User: The target is a eukaryotic glutaredoxin domain-containing protein.

Target sequence: MSSSQAMMRVQQLISSAFVVVFSKSWCPFCDRVKHIFRTLGVSIKVVELNEEKDGSAMQTALYELTRQRTVPNVFINGQHLGGCDQVMELERKGALKKLLEPVLTA

Starting binder: EEEEDYYYISPSKMLKYYSKEIKEYLKNEEANKELEEILEKLKNNPDKYKEVFKELDRVYDKYSEEIEEEPSDDLERALKYLKKVLQ

Folding the sequences together gives this model.
């Protein structure tokens, strides 16, 4: 009960959309990442851990999967991208747009 | 160097975030009252950023000694950011 259920939920959410952002609604780093994706015109799935019943257990599960304990925790196409620093670095290089080409409107 | 603005988050927003993470970690009503009083000093006044940071950090240190759980990495990341921008 508990941690197994949180892991299953996290894995389901990771697979539920092309871009998934695990977030806390009051976190400025999370706001920055959401802004970056939305400015590029990409739909994102946002999971607000502070609003989830088992949010703490889900964040522990995310650490077990990725070794990242912080929000934002970003997945693209089911693969762990990283946090705010990683998103901003890829955006600065122009590489984020390339990763997102499958869902960018043409 | 000129692209640092791309990564900028205002110290005011980060101080409020740090206070929120401290509150979630401490879960202490007396500490919460102190945190609220400290944040009242901000009032969007940049001259108060360093003072507020030091006071939030003091509340964290004062009440965290009683807590067996380790603080979240989100809390420590907020602290690291504030040290960088307010030093």
């Amino acid at each position: 009960m508990s941690s197994s259920q949180a892991m299953m939920r996290v894995q389901q959410l990771i697979s539920s959309a092309f871009v998934v952002v695990f977030s806390k609604s009051w976190c400025p780093f999370c706001d920055r990442v959401k802004h970056i994706f939305r400015t590029l015109g990409v739909s994102i799935k946002v999971v607000e851990l502070n609003e989830e019943k088992d949010g703490s257990a889900m964040q522990t599960a995310l650490y077990e999967l990725t070794r990242q304990r912080t929000v934002p925790n970003v997945f693209i196409n089911g693969q762990h991208l990283g946090g705010c620093d990683q998103v901003m670095e890829l955006e600065r290089k122009g590489a984020l747009k390339k990763l997102l080409e499958p869902v960018l409107t043409a | 160097e000129e692209e640092e603005d791309y990564y900028y988050i205002s110290p005011s927003k980060m101080l409020k975030y740090y206070s929120k993470e401290i509150k979630e970690y401490l879960k202490n009503e007396e500490a919460n009252k102190e945190l609220e009083e400290i944040l009242e000093k901000l009032k969007n006044n940049p001259d108060k950023y360093k003072e507020v940071f030091k006071e939030l950090d003091r509340v964290y240190d004062k009440y965290s000694e009683e807590i067996e759980e380790e603080p979240s990495d989100d809390l420590e990341r907020a602290l690291k950011y504030l040290k960088k921008v307010l030093q």

All structures here, and all gains, losses and ties, are computed rather than measured. What does I9F+K20M+Y81F do to the binder?

Reply: Computed binding goes up, and this variant becomes the parent. In the binder's first helix, F9 keeps isoleucine's contacts with target P28 and F29 and also reaches R32 and M88. Binder M20 still lies against target W26, F81 loses steady contact with target F29, and binder E4 and D5 gain salt bridges to target R32. The larger ring at 9 may help, though its effect is not isolated.

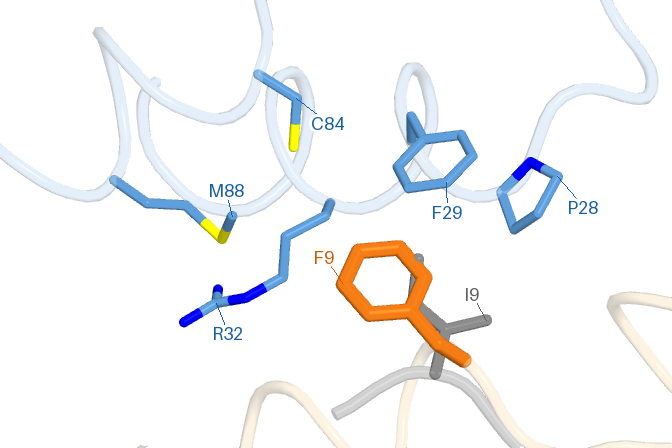
I9F near target P28, F29, R32 and M88, with the old side chain gray, the new one orange and target residues blue. In every panel, a dashed line is a polar contact in that particular model; some don't hold up in repeat predictions, and the text doesn't count them.

User: What about E4Y+Y8F+D61K?

Reply: It comes out ahead in the prediction and is carried forward. F8 gives up tyrosine's hydrogen bond to target H35 but rests against D31 as well as R32 and H35. Position 4 trades its salt bridge with target R32 for a glancing contact, and 61 stays off the interface. The ring at 8 seems to matter more than its hydroxyl.

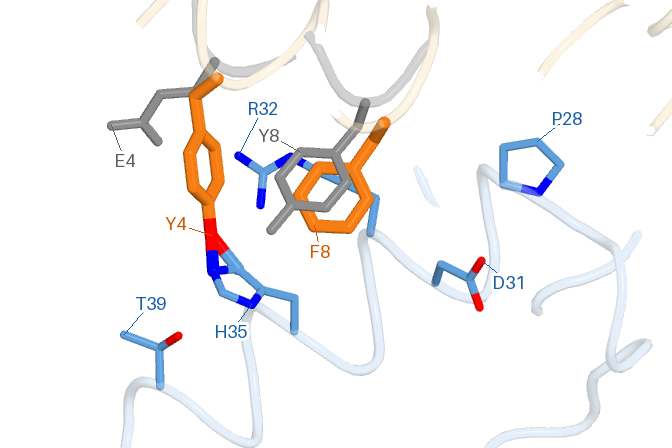
Y8F and E4Y near target D31, R32 and H35.

User: And F8Y+F9I+E21H?

Reply: Computed binding goes down sharply, and the binder cannot be placed reliably. Two mutations restore starting residues, while the other replaces a glutamate bonded to target K24 and W26. Without a pose, the cause is unclear.

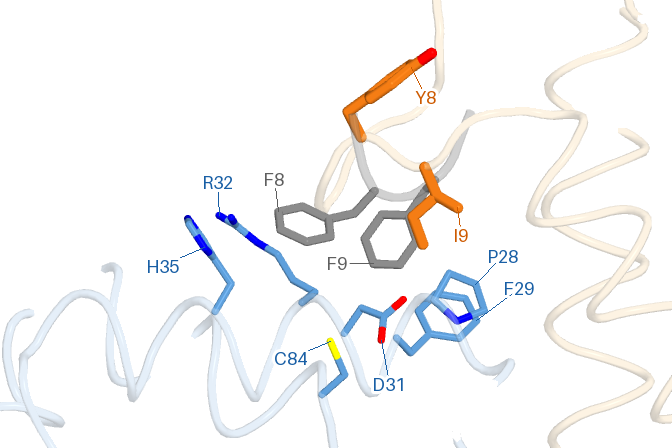
F9I and F8Y near target P28, F29, R32 and H35.

User: How does F8N+K13Y+D74W fare?

Reply: It is predicted to bind far worse, with no dependable pose. In the parent's fifth helix, D74 touches target K24, Q59, T70 and V71, a site that tryptophan may overfill. The binder also loses its F8 ring, whereas K13 only grazes target P28 in the parent.

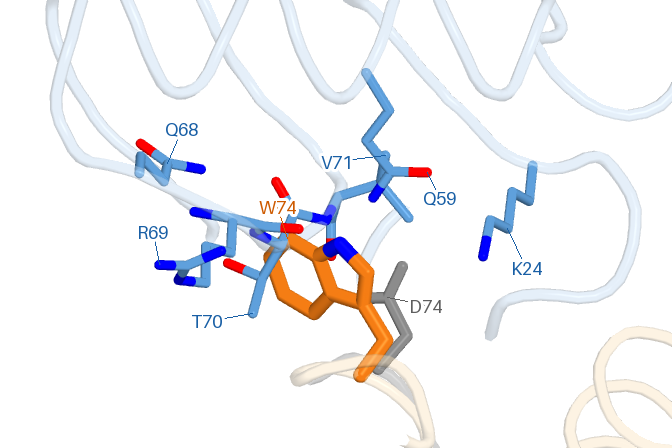
D74W laid onto the parent's pose, near target K24, Q59, T70 and V71.

User: What happens with D74N+R77N?

Reply: The modelled interface deteriorates. N74 still holds target T70 and the V71 backbone but loses K24 and Q59. The short N77 gives up arginine's contact with target F29 and its hydrogen bond to the V71 backbone, suggesting that reach matters. Binder E21 also loses its salt bridge to target K24.

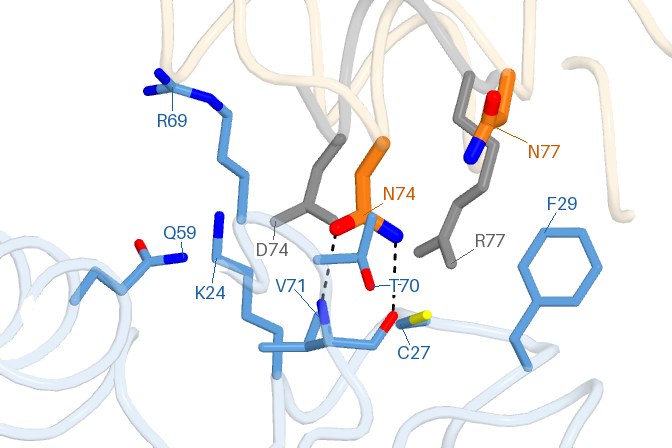
D74N and R77N near target K24, F29, T70 and V71.

User: And Y4S+F8Q+D74W?

Reply: This falls far behind in the prediction, leaving no trustworthy pose. Y4 has little contact to lose, so removing the F8 ring and enlarging residue 74 are again the likelier causes.

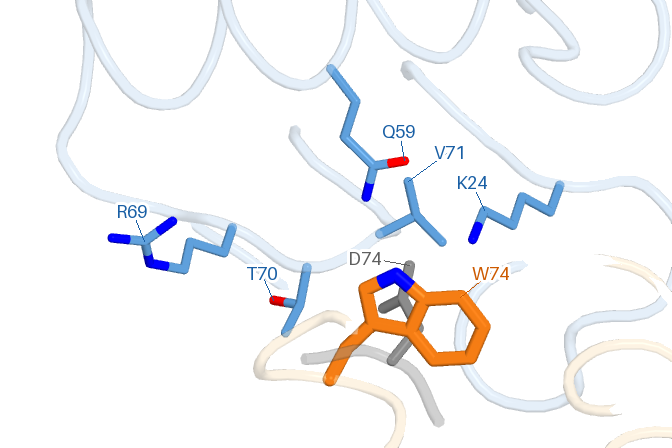
D74W superimposed on the parent's pose, beside target K24, Q59, T70 and V71.

User: What does E21W+E24P+R77N do?

Reply: Computed binding goes down steeply, and no convincing complex emerges. The mutations remove both glutamates facing target K24 and W26, plus the arginine spanning target F29 and V71. Proline may also disrupt the binder's second helix.

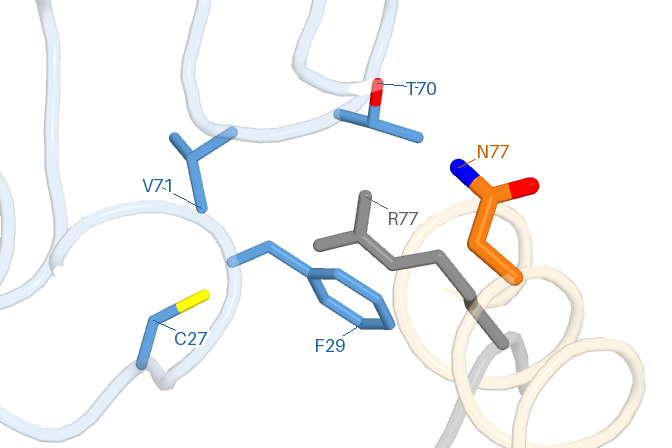
R77N near target C27, F29, T70 and V71.

User: How about E3Q+V85L?

Reply: It is predicted to bind better and becomes the parent. Neither position holds the target before or after, although binder F81 now meets target F29. Any benefit appears indirect.

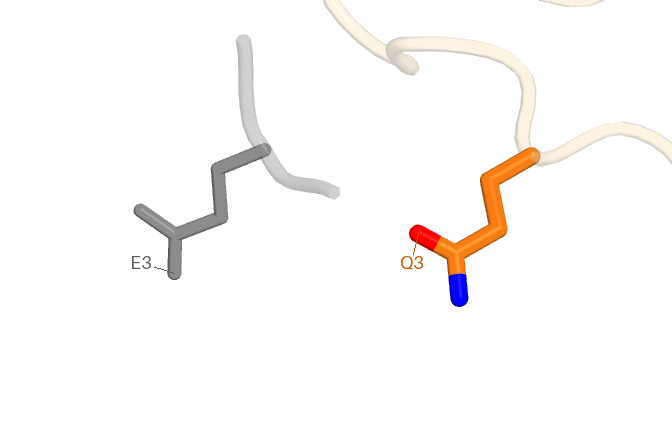
E3Q, with the old binder laid onto the new pose and no target residue near enough to draw.

User: And E24R+D74N+R77K?

Reply: The modelled interface deteriorates badly. R24 puts a positive charge beside target K24, probably turning attraction into repulsion, and binder positions 21 and 74 lose their salt bridges to that lysine too. K77 keeps target F29 and pairs with D85 but releases T70 and the V71 backbone.

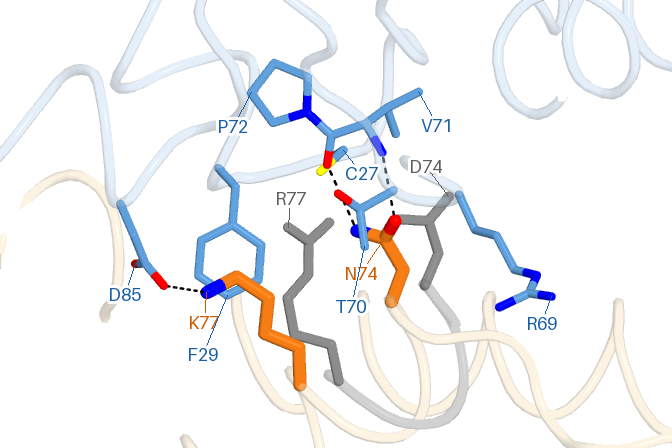
D74N and R77K near target F29, T70, V71 and D85.

User: What comes of E2V+D73S+F81L?

Reply: Computed binding is about unchanged, so the parent stays. S73 and L81 preserve contacts with target R69 and F29, respectively. V2 newly reaches target D85 and M88, and binder Y4 engages target F29 and D85, without a net gain.

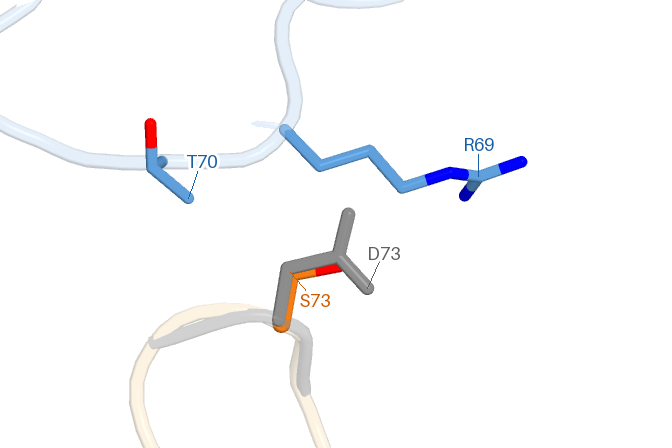
D73S beside target R69 and T70.

User: And F8A+E21I+F81Q?

Reply: It is predicted to bind much worse. A8 no longer reaches target D31, R32 or H35, and I21 loses target K24 and W26. Q81 still touches target F29, but binder R77 exchanges its bond to the target's V71 backbone for a salt bridge with D85. These losses plausibly add up.

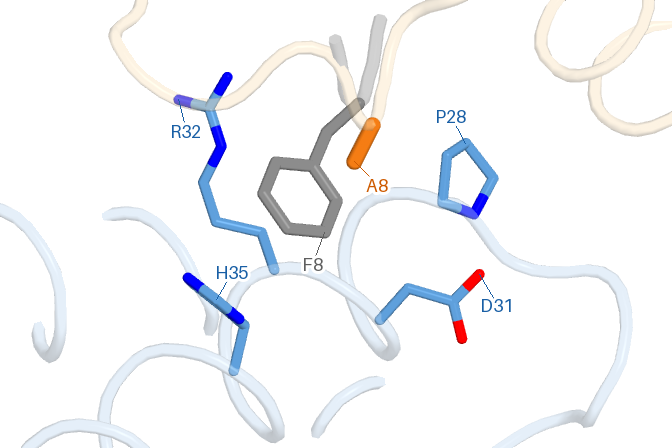
F8A near target D31, R32 and H35.

User: What about F8S+V52I+D74E?

Reply: It comes out behind in the prediction. S8 loses the ring's contacts with target D31, R32 and H35. E74 keeps aspartate's partners except target Q59, and 52 is off the interface, making the missing ring the likeliest cause.

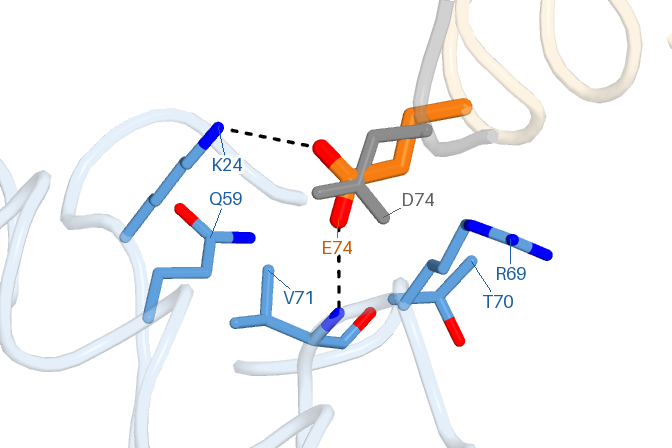
D74E near target K24, Q59, T70 and V71.

User: How does F8H+D74R+R77L do?

Reply: Computed binding goes down a long way, and the pose shifts. H8 merely brushes target R32, R74 loses target K24 and Q59, and L77 retains only target F29. Reversing the charge at 74 may be costly near a lysine.

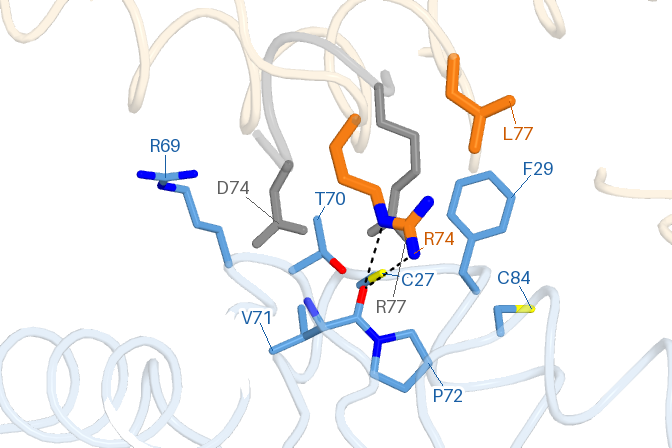
D74R and R77L near target F29, R69, T70 and V71.

User: And Q3I+Y4W+E24S?

Reply: The prediction is roughly level, and the parent is kept. Positions 3 and 4 make no lasting contact either way. S24 loses the salt bridge to target K24 and the contact with W26, so both appear dispensable here.

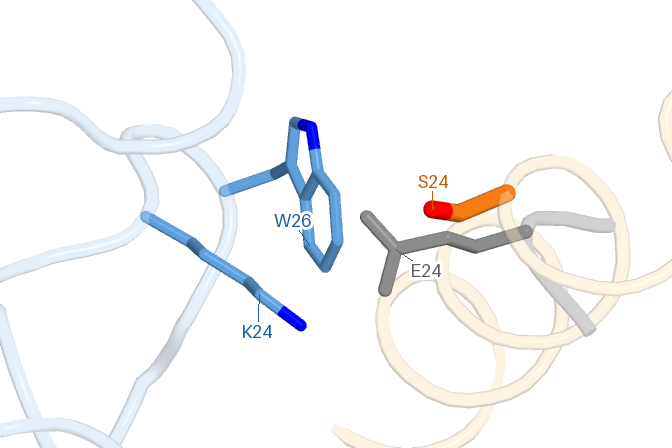
E24S beside target K24 and W26.

User: What does F8L+Y17F+R77L give?

Reply: The modelled interface deteriorates. F17 covers target W26, C27, P28 and F29 just as tyrosine does. The cost more likely comes from L8, which only skims target R32 and M88, and L77, whose side chain cannot hydrogen-bond to the target's V71 backbone.

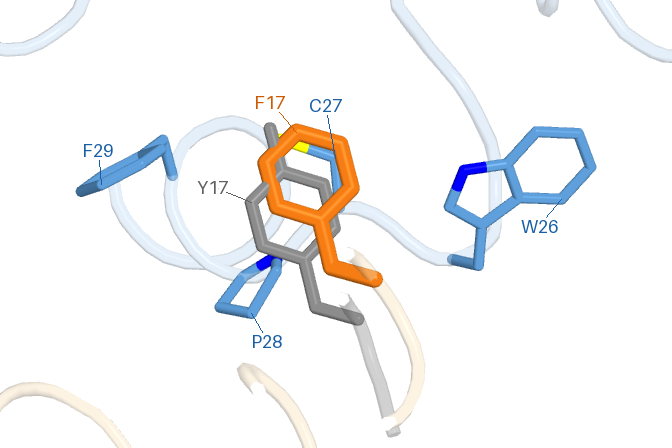
Y17F beside target W26, C27, P28 and F29.

User: And F8D+D73I?

Reply: It lands far behind in the prediction. I73 keeps target R69 and adds T70, which binder D74 stops touching. D8 loses the ring's contacts and forms no salt bridge with target R32, suggesting that opposite charge cannot replace a broad nonpolar face there.

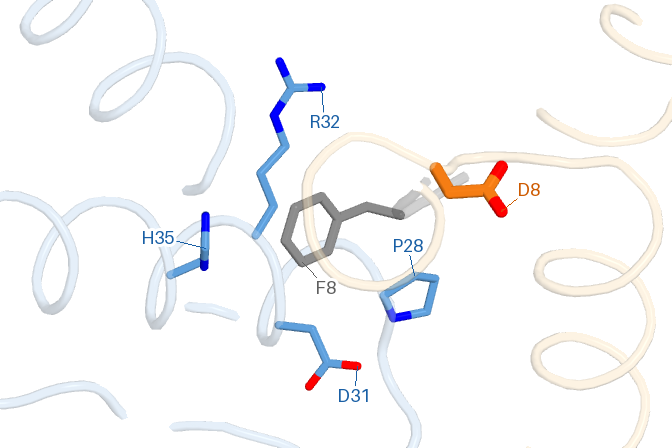
F8D near target D31, R32 and H35.

User: What about Y4L+E21L+D47K?

Reply: Computed binding goes up, and the mutations are kept. L4 gains contact with target H35, while L21 stays against target W26 without glutamate's salt bridge to K24. Binder D74 also lets go of target K24 and Q59, and the binder's loop residue 47 remains out of contact. Nonpolar packing may outweigh the lost polar bonds, but no single mutation can be credited.

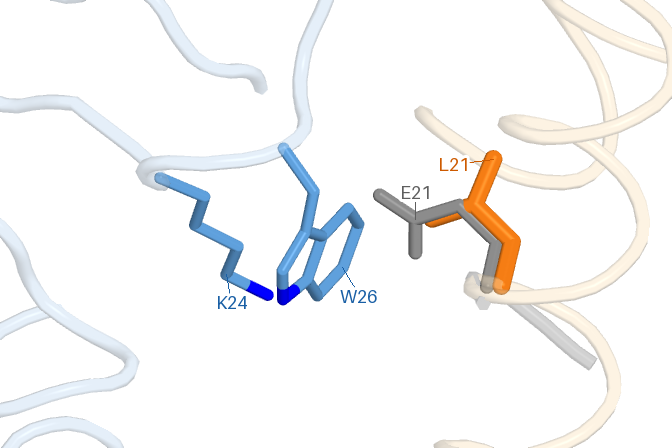
E21L beside target K24 and W26.

User: Which design is best overall, and what does this target want?

Reply: That last variant, which is predicted to bind far better than the start. It carries E3Q+E4L+Y8F+I9F+K20M+E21L+D47K+D61K+Y81F+V85L.

Final binder: EEQLDYYFFSPSKMLKYYSMLIKEYLKNEEANKELEEILEKLKNNPKKYKEVFKELDRVYKKYSEEIEEEPSDDLERALKFLKKLLQ

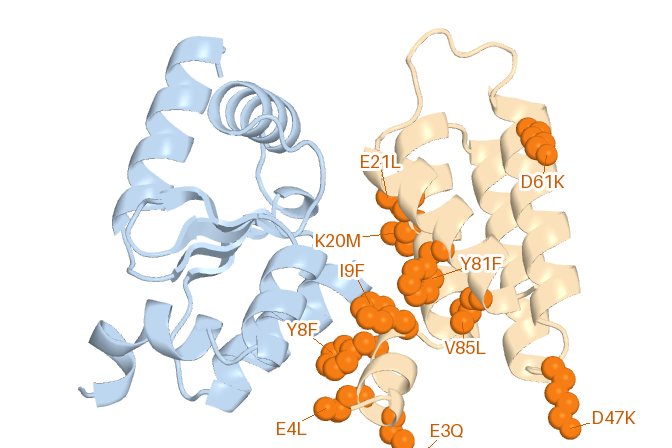
The final complex, with the target pale blue, the binder pale orange and side chains that differ from the start as orange spheres.

The predictions favor nonpolar cover over the target's W26 to F29 stretch, supplied by binder F9, M14, Y17, M20, L21 and F81. They also favor phenylalanine at binder position 8 against target D31, R32 and H35, with binder L4 and D5 alongside. At the target's T70 and V71 loop, they prefer aspartate at binder 74 and arginine at 77, both bonding to the V71 backbone. Individual salt bridges to target K24 look expendable.

Because mutations come in groups, the warnings are inferences: avoid small, polar or aliphatic residues at binder position 8, bulky or positive ones at 74, shorter ones at 77, and proline or positive charge at 24.